The target is the ribonuclease P protein component from the Patescibacteria group.

Target sequence: MFAKSNRLKKTVDFRNVSRKGMSFSGEFVQIRFLPNDHDSCRFGFVAGLKVSKKAVVRNKIRRRLSETVKLLTPLINKNFDILIFAKTKIAGKNQKEIAKDVENIFKKAGIYNS

Starting antibody Fv, with heavy (HC) and light (LC) chains each numbered sequentially: VH: QVQLQESGPGLVKPSETLSLTCTVSGFSVSDYLLHWVRQAPGKGLEWLGVINGEGDTQYNTPFTSRLTISVDTSKNQFSLKLSSVTAADTAVYYCARLRNIIFDHWGQGTLVTVSS VL: EIVLTQSPDFQSVTPKEKVTITCRASQSVRKYLHWYQQKPDQSPKLLIKHATTLESGIPSRFSGSGSGTDFTLTINSLEAEDAATYYCQQFASFISTFGQGTKLEIK

Folding the sequences together gives this model.
Amino acid sequence: MFAKSNRLKKTVDFRNVSRKGMSFSGEFVQIRFLPNDHDSCRFGFVAGLKVSKKAVVRNKIRRRLSETVKLLTPLINKNFDILIFAKTKIAGKNQKEIAKDVENIFKKAGIYNS
Amino acid sequence: QVQLQESGPGLVKPSETLSLTCTVSGFSVSDYLLHWVRQAPGKGLEWLGVINGEGDTQYNTPFTSRLTISVDTSKNQFSLKLSSVTAADTAVYYCARLRNIIFDHWGQGTLVTVSS
Amino acid sequence: EIVLTQSPDFQSVTPKEKVTITCRASQSVRKYLHWYQQKPDQSPKLLIKHATTLESGIPSRFSGSGSGTDFTLTINSLEAEDAATYYCQQFASFISTFGQGTKLEIK
Repeated sequence: MFAKSNRLKKTVDFRNVSRKGMSFSGEFVQIRFLPNDHDSCRFGFVAGLKVSKKAVVRNKIRRRLSETVKLLTPLINKNFDILIFAKTKIAGKNQKEIAKDVENIFKKAGIYNS
Repeated sequence: QVQLQESGPGLVKPSETLSLTCTVSGFSVSDYLLHWVRQAPGKGLEWLGVINGEGDTQYNTPFTSRLTISVDTSKNQFSLKLSSVTAADTAVYYCARLRNIIFDHWGQGTLVTVSS
Repeated sequence: EIVLTQSPDFQSVTPKEKVTITCRASQSVRKYLHWYQQKPDQSPKLLIKHATTLESGIPSRFSGSGSGTDFTLTINSLEAEDAATYYCQQFASFISTFGQGTKLEIK
């Protein structure tokens, strides 16, 4: 899990990423980015009803995404507010498969120092 | 091999719409942030706007009312339209690809002249 | 909007001398400041990325320094082929801006 300072919490911050950010889609996730003025990246993880109608399953997916992205954060080359949306194809995917998808998106978006 | 190439009419009449297309090869327009930049004769570079493969755009503030950037993923192209042009819009127009927070590839540029 | 102001606008320089070009941002861009070289009738060419990192294939006489609002491009021992216009660019957000340019000519 991310530290409290690495979490998007305020409604205005979610709205700013949604309105002013830019998105890239992978096979399992869609990721929306907005540069920030903070000392760290801040993340929000979204798993909608189309991914699973069971709240327990959606919460498990959000935790898996959070742990996966935490491992990749040191390679991001500037600080962003980031929303990560699970796609339906994420069901049954392991952490390694998800990490590869997220990493590819970060590289293509030009925010990842490879 | 990564390439970008601007195309469109070189002459546009005042008050009309300037329209350009950037055709890309060696990569997909859906995978990168793609930009338009212009340079008036004897002047500096001016960033115009950006688009992604999903059609999300952001524009430089002076252009928000006149500028439209669009993408056609099936043709691997993105386009610029600038309405209500004046002589001040005469410039070389470049398309460019963003990678690793830099413009790593640029088109050759195309001169558009706004004149009666 | 983040405004970048370069100095000088123009400089006539002697070969083998050290040249310093500055770029000042109206608000912090941290290290998200890049330097480009542009020769007549050519597209801009990246020299320095992230304020200090030399792009592959660029001669080591070029260097960059700074962070926040004040940045410097240095050419240590100018060569004739370095006659060009130099631009700083900030990319602290998706709305980018360029400095007005610094033109270098050889005496």

All structures and outcomes described here are computed predictions, and none comes from an experiment.

Trial 1 makes the edits HC L33N/Q58G. HC L33 lies against target M22 and F24, while HC Q58 touches M22 and hydrogen-bonds to the backbone of target K20. The variant is less likely to bind, by the model, and the parent sequence stays. No reliable pose emerges. Stripping two side chains from around target M22 may be the cause, but neither edit can be blamed alone.

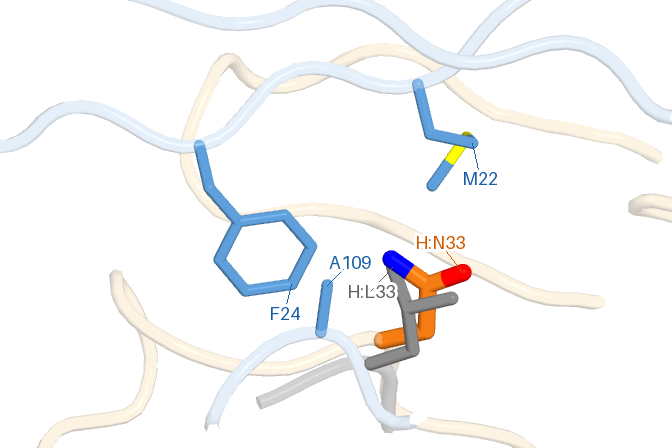
HC L33N is overlaid on the parent pose near target M22, F24 and A109, with the old side chain gray, the new one orange and target residues blue. Only one of the repeated predictions is pictured each time, with dashes for its possible hydrogen bonds; the text follows the consensus of the predictions, so the two can differ.

Trial 2 tests LC F94I, replacing a ring that rests on target G21, M22, F33, L34 and P35. Predicted affinity falls, and the edit is dropped. The model cannot place this variant with confidence, but a smaller, branched side chain probably covers this broad, mostly nonpolar patch less well than a flat ring.

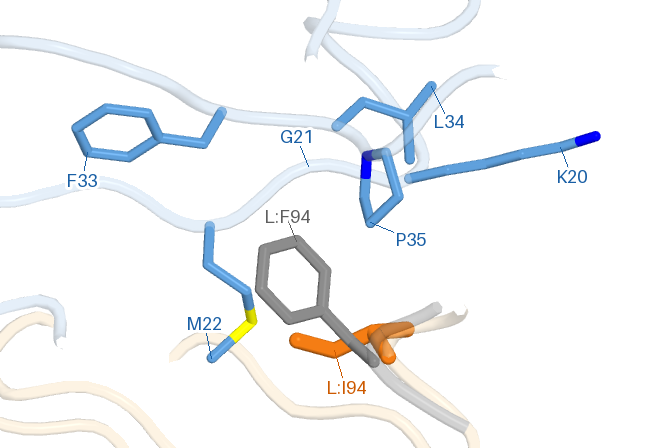
LC F94I is overlaid on the parent pose beside target G21, M22, F33, L34 and P35.

Trial 3 introduces HC R99Y, where the arginine only grazes target G110. The edit is predicted to be advantageous and enters the parent sequence. The tyrosine lies against target K107 and K108, and HC Y32, L33 and N100 gain contacts along the same stretch, although some with target M22, S25 and G110 are lost. A neutral side chain likely suits this lysine-rich region better than a positive one.

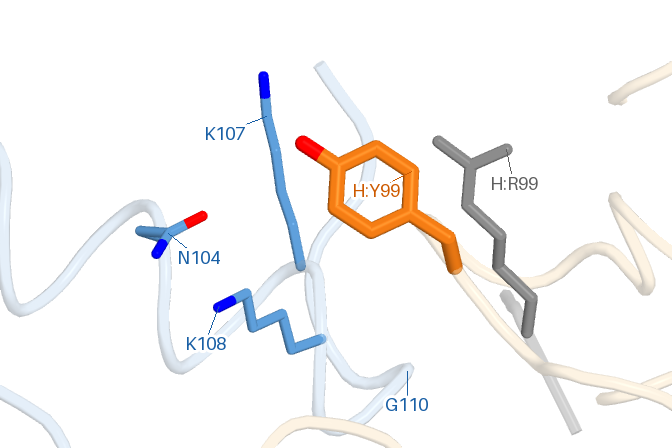
HC R99Y is shown with target N104, K107, K108 and G110.

Trial 4 combines HC D56E/I101M. HC D56 touches target M22, hydrogen-bonds to the S23 backbone and forms a salt bridge with R32. HC I101 sits against target N77, G110, Y112 and N113. Predicted affinity rises sharply, and both edits are carried forward. The pose shifts, with the glutamate keeping the aspartate's partners and the methionine settling on target P35 and F80. HC L33 and E54 also regain target M22 and S25, respectively. A longer acid and a flexible hydrophobic side chain may together allow better seating, though their contributions are not separated.

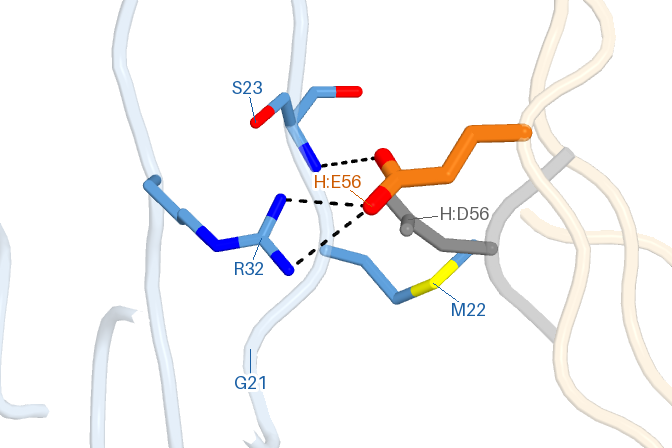
HC D56E is shown with target G21, M22, S23 and R32.

Trial 5 joins HC L34W/L98N to LC F91L. Neither HC leucine has a lasting target contact, and LC F91 only brushes target P35. The variant ranks higher and becomes the parent sequence. None of the new residues steadily touches the target, yet HC Y32 gains contacts with target K108 and G110, and HC Y99 hydrogen-bonds to the target Y112 backbone. The benefit is presumably indirect, perhaps through the way the loops are supported.

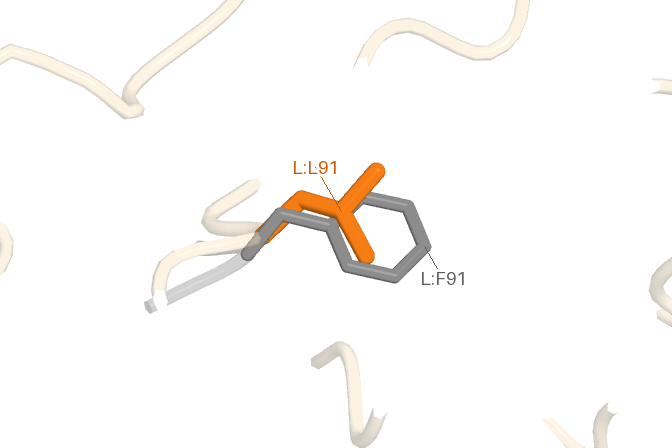
LC F91L is shown with no target residue close enough to draw.

Trial 6 makes HC Y32N/Y99L and LC Y32R. Both HC tyrosines touch target G110, with HC Y32 bonding backbone to backbone with target K108 and HC Y99 bonding to target Y112. LC Y32 contacts target P35 and the N79 backbone. Predicted affinity holds about level, so the parent sequence stays. HC N32 keeps the backbone bond, HC L99 still meets G110, and LC R32 retains both partners. Much of this recognition apparently does not require tyrosine.

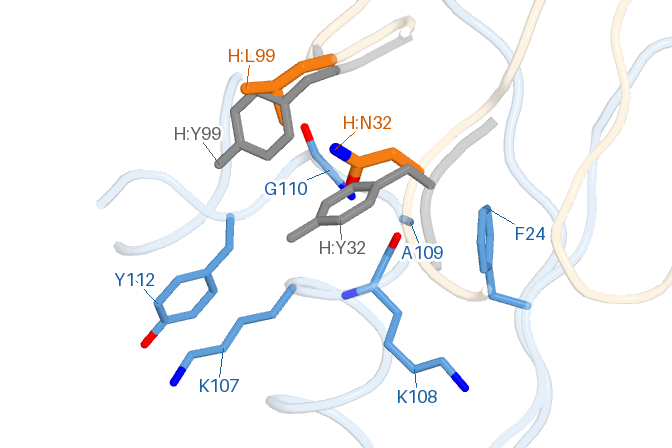
HC Y32N/Y99L is shown with target F24, K107, K108, G110 and Y112.

Trial 7 tests HC L33I/N52F with LC R30Y. HC L33 and N52 both contact target M22 and F24, and N52 hydrogen-bonds to the target S23 backbone. LC R30 bonds to the target N36 backbone and touches D37. The result is a far poorer predicted binder and is discarded. The phenylalanine spreads over target M22, S23, F24 and F33, but the bonds from the edited positions to S23 and N36 vanish, and HC I33 loses M22. Extra nonpolar contact seems a poor exchange for those hydrogen bonds.

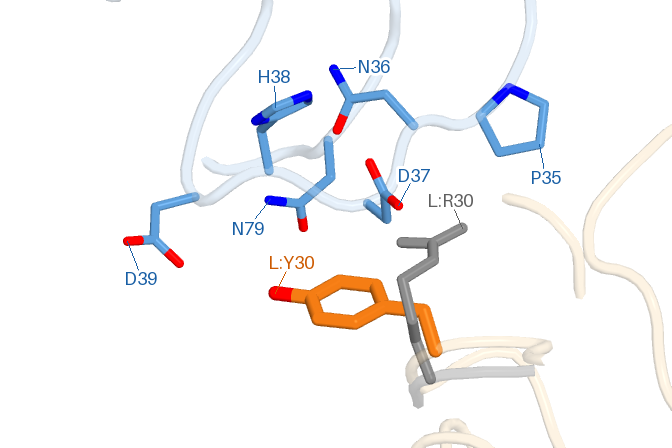
LC R30Y is shown with target P35, N36, D37, H38 and N79.

Trial 8 makes HC Y32F/N52D and LC R30S. The tyrosine contacts target K108 and G110, the asparagine target M22, S23 and F24, and the arginine target N36 and D37. This variant ranks lower and is set aside. HC F32 and LC S30 scarcely reach the target. HC D52 keeps the S23 bond, but HC E56 loses target M22 and S23, possibly because the neighboring acids repel. A new salt bridge from HC D31 to target K108 does not make up the difference.

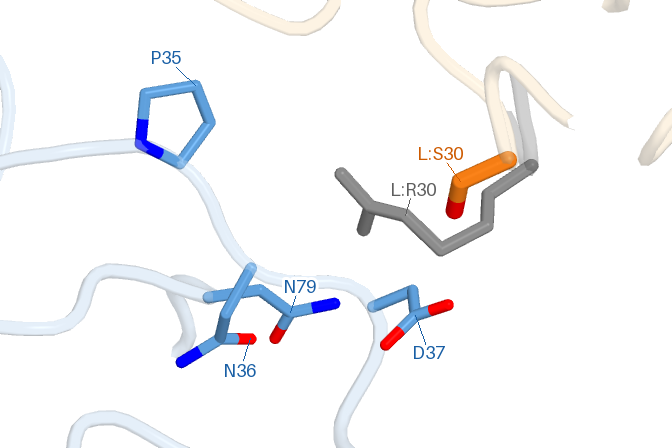
LC R30S is shown with target P35, N36, D37 and N79.

Trial 9 introduces LC R30G/Y32W/F94W. The arginine meets target N36 and D37, the tyrosine target P35 and N79, and the phenylalanine the patch around target M22 and F33. The set is predicted to be tolerated without gain and is not adopted. The glycine gives up most contact, while both tryptophans keep much of the packing, with LC W32 bonding to the target N36 backbone and LC W94 to that of target F33. The large rings may offset the missing arginine.

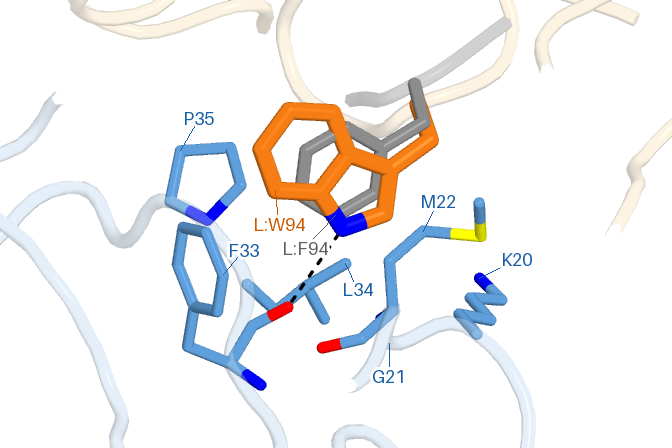
LC F94W is shown with target G21, M22, F33, L34 and P35.

Trial 10 pairs HC E56D with LC A92M. The glutamate engages target M22, S23 and R32, and the alanine just reaches target P35. Predicted affinity falls, leaving the parent sequence in place. The aspartate keeps the same interactions and the methionine only skims target P35 and D37, so the contacts do not explain the loss. A preference for glutamate would agree with trial 4, but neither trial isolates it.

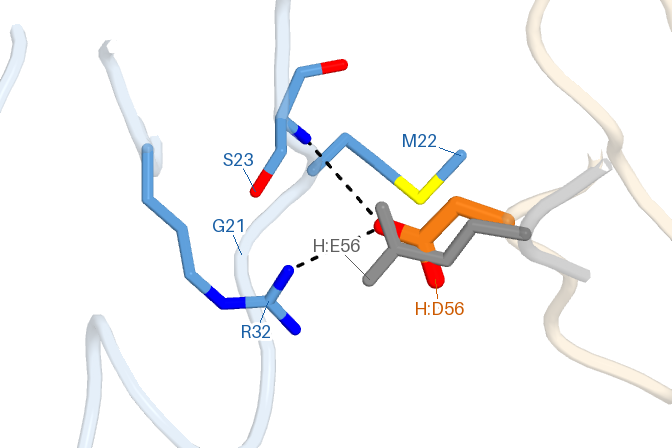
HC E56D is shown with target G21, M22, S23 and R32.

Trial 11 tests LC K31H, at a lysine that touches target N79 and hydrogen-bonds to it. The variant ranks about level with the parent sequence, which is retained. Histidine keeps the contact without the bond, suggesting that this bond contributes little.

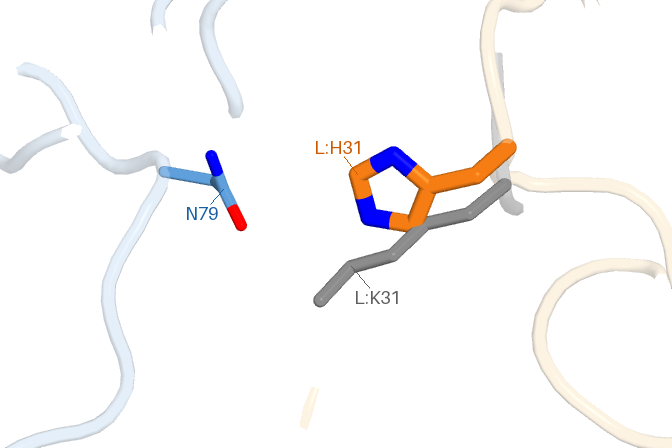
LC K31H is shown with target N79.

Trial 12 makes HC E56S/Y99E/M101L. The glutamate holds target M22, S23 and R32, the tyrosine target G110 and Y112, and the methionine target P35 and F80. The combination is predicted to be severely damaging and is dropped. In a shifted pose, HC S56 keeps S23 but has no salt bridge, HC E99 makes no steady contact, and HC L101 moves to target K78. HC D31 and Y32 also let go of target K108. Losing several anchors at once probably accounts for the size of the fall.

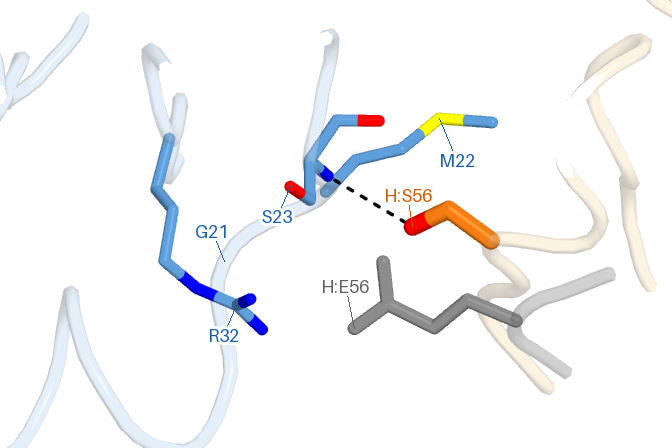
HC E56S is shown with target G21, M22, S23 and R32.

Trial 13 reverses a charge with LC R30E, where the arginine bonds to the target N36 backbone and lies against D37. Predicted affinity is essentially unchanged, and the edit is not kept. The glutamate loses the bond and still touches target D37 despite their like charges. This site may be exposed enough for water to soften the repulsion.

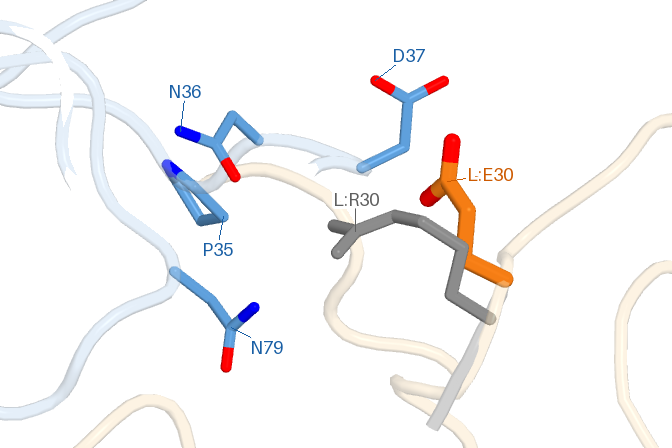
LC R30E is shown with target P35, N36, D37 and N79.

Trial 14 introduces HC D31K/Y32R/N100T. The aspartate touches target K108, the tyrosine contacts target K108 and G110, and the asparagine hydrogen-bonds to target N77 and the G110 backbone. By the model, the variant is about as likely to bind as the parent sequence, which stays. HC K31 still touches K108, and HC R32 adds bonds to the backbone of target K107 and K108. However, HC T100 makes only glancing contact, and HC Y99 loses its bond to target Y112. Gains and losses plausibly cancel.

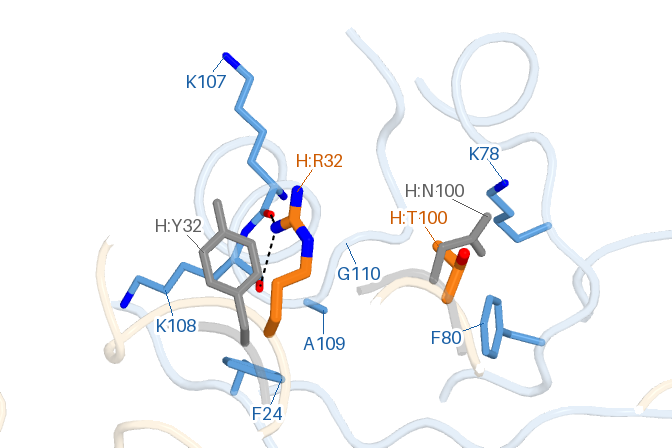
HC Y32R/N100T is shown with target F80, K107, K108, A109 and G110.

Trial 15 combines HC S30T/N52I with LC F94Y. The serine brushes target F24, the asparagine bonds to the target S23 backbone between M22 and F24, and the phenylalanine covers target G21, M22 and F33 through P35. The variant ranks far lower and is rejected. HC T30 hardly meets the target, HC I52 keeps the packing without the hydrogen bond, and LC Y94 retains only M22 and F33. As in trial 7, a nonpolar residue at HC 52 may leave the target backbone short of a partner, though the added hydroxyl at LC 94 could also hurt.

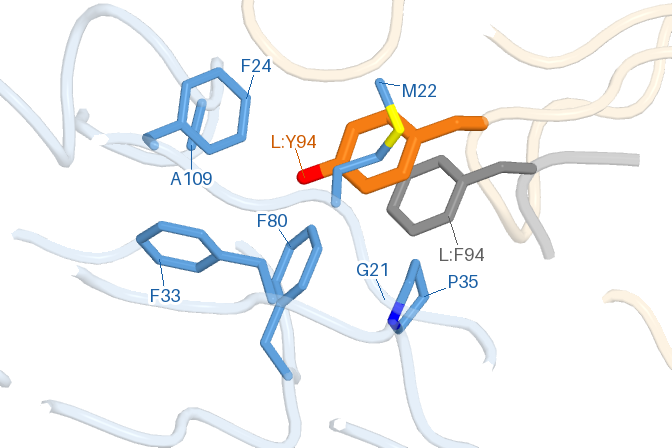
LC F94Y is shown with target G21, M22, F24, F33 and P35.

Trial 16 makes HC L33G and LC K31T. The leucine rests on target M22 and F24, and the lysine bonds to target N79. The pair is predicted to be tolerated, with no advantage, and the parent sequence stays. Neither new residue holds a target contact, HC Q58 loses target M22, and LC F94 loses target L34 and P35. The contacts do not explain why this costs so little, but the result suggests that losing the leucine's packing is not enough to account for trial 1.

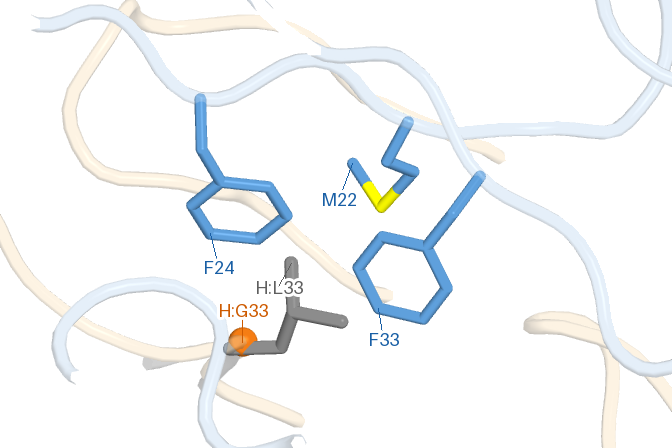
HC L33G is shown with target M22, F24 and F33.

The best design is the one from trial 5, carrying HC L34W/D56E/L98N/R99Y/I101M and LC F91L. It is a far better predicted binder than the start, and its interface is modelled with confidence.

Final sequence: VH: QVQLQESGPGLVKPSETLSLTCTVSGFSVSDYLWHWVRQAPGKGLEWLGVINGEGETQYNTPFTSRLTISVDTSKNQFSLKLSSVTAADTAVYYCARNYNMIFDHWGQGTLVTVSS VL: EIVLTQSPDFQSVTPKEKVTITCRASQSVRKYLHWYQQKPDQSPKLLIKHATTLESGIPSRFSGSGSGTDFTLTINSLEAEDAATYYCQQLASFISTFGQGTKLEIK

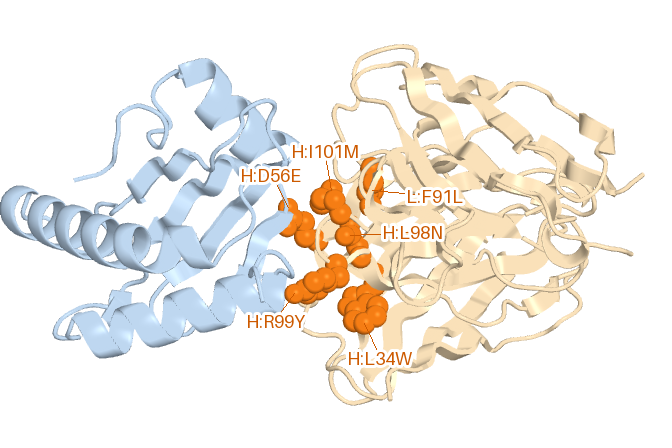
The whole final complex is shown with the target pale blue, the binder pale orange and side chains that differ from the start as orange spheres.

The predictions favor a binder that surrounds target M22 with close packing while hydrogen-bonding to the backbone of the same strand. At HC 52 they favor asparagine, which is small, neutral and polar. At HC 56 they favor an acid that reaches target R32, probably glutamate. LC 94 appears to need a hydrophobic aromatic ring over target G21, M22, F33 and P35, either phenylalanine or, in the combination tested, tryptophan.

In the third HC loop, the predictions favor an uncharged residue at HC 99 near target G110, with tyrosine supported by a single edit and leucine tolerated in combination. The best design also places HC M101 on target P35 and F80, and has HC W34, HC N98 and LC L91 as a group that seems to help indirectly. There is more freedom at HC 31 to 33 and LC 30 to 32, where several substitutions leave predicted affinity about level.

The clearest things to avoid are isoleucine at LC 94 and arginine at HC 99. Combined edits also argue against nonpolar or acidic residues at HC 52, against pairing HC L33N with Q58G, and against giving up the HC 56 salt bridge together with the contacts of HC 99 and 101.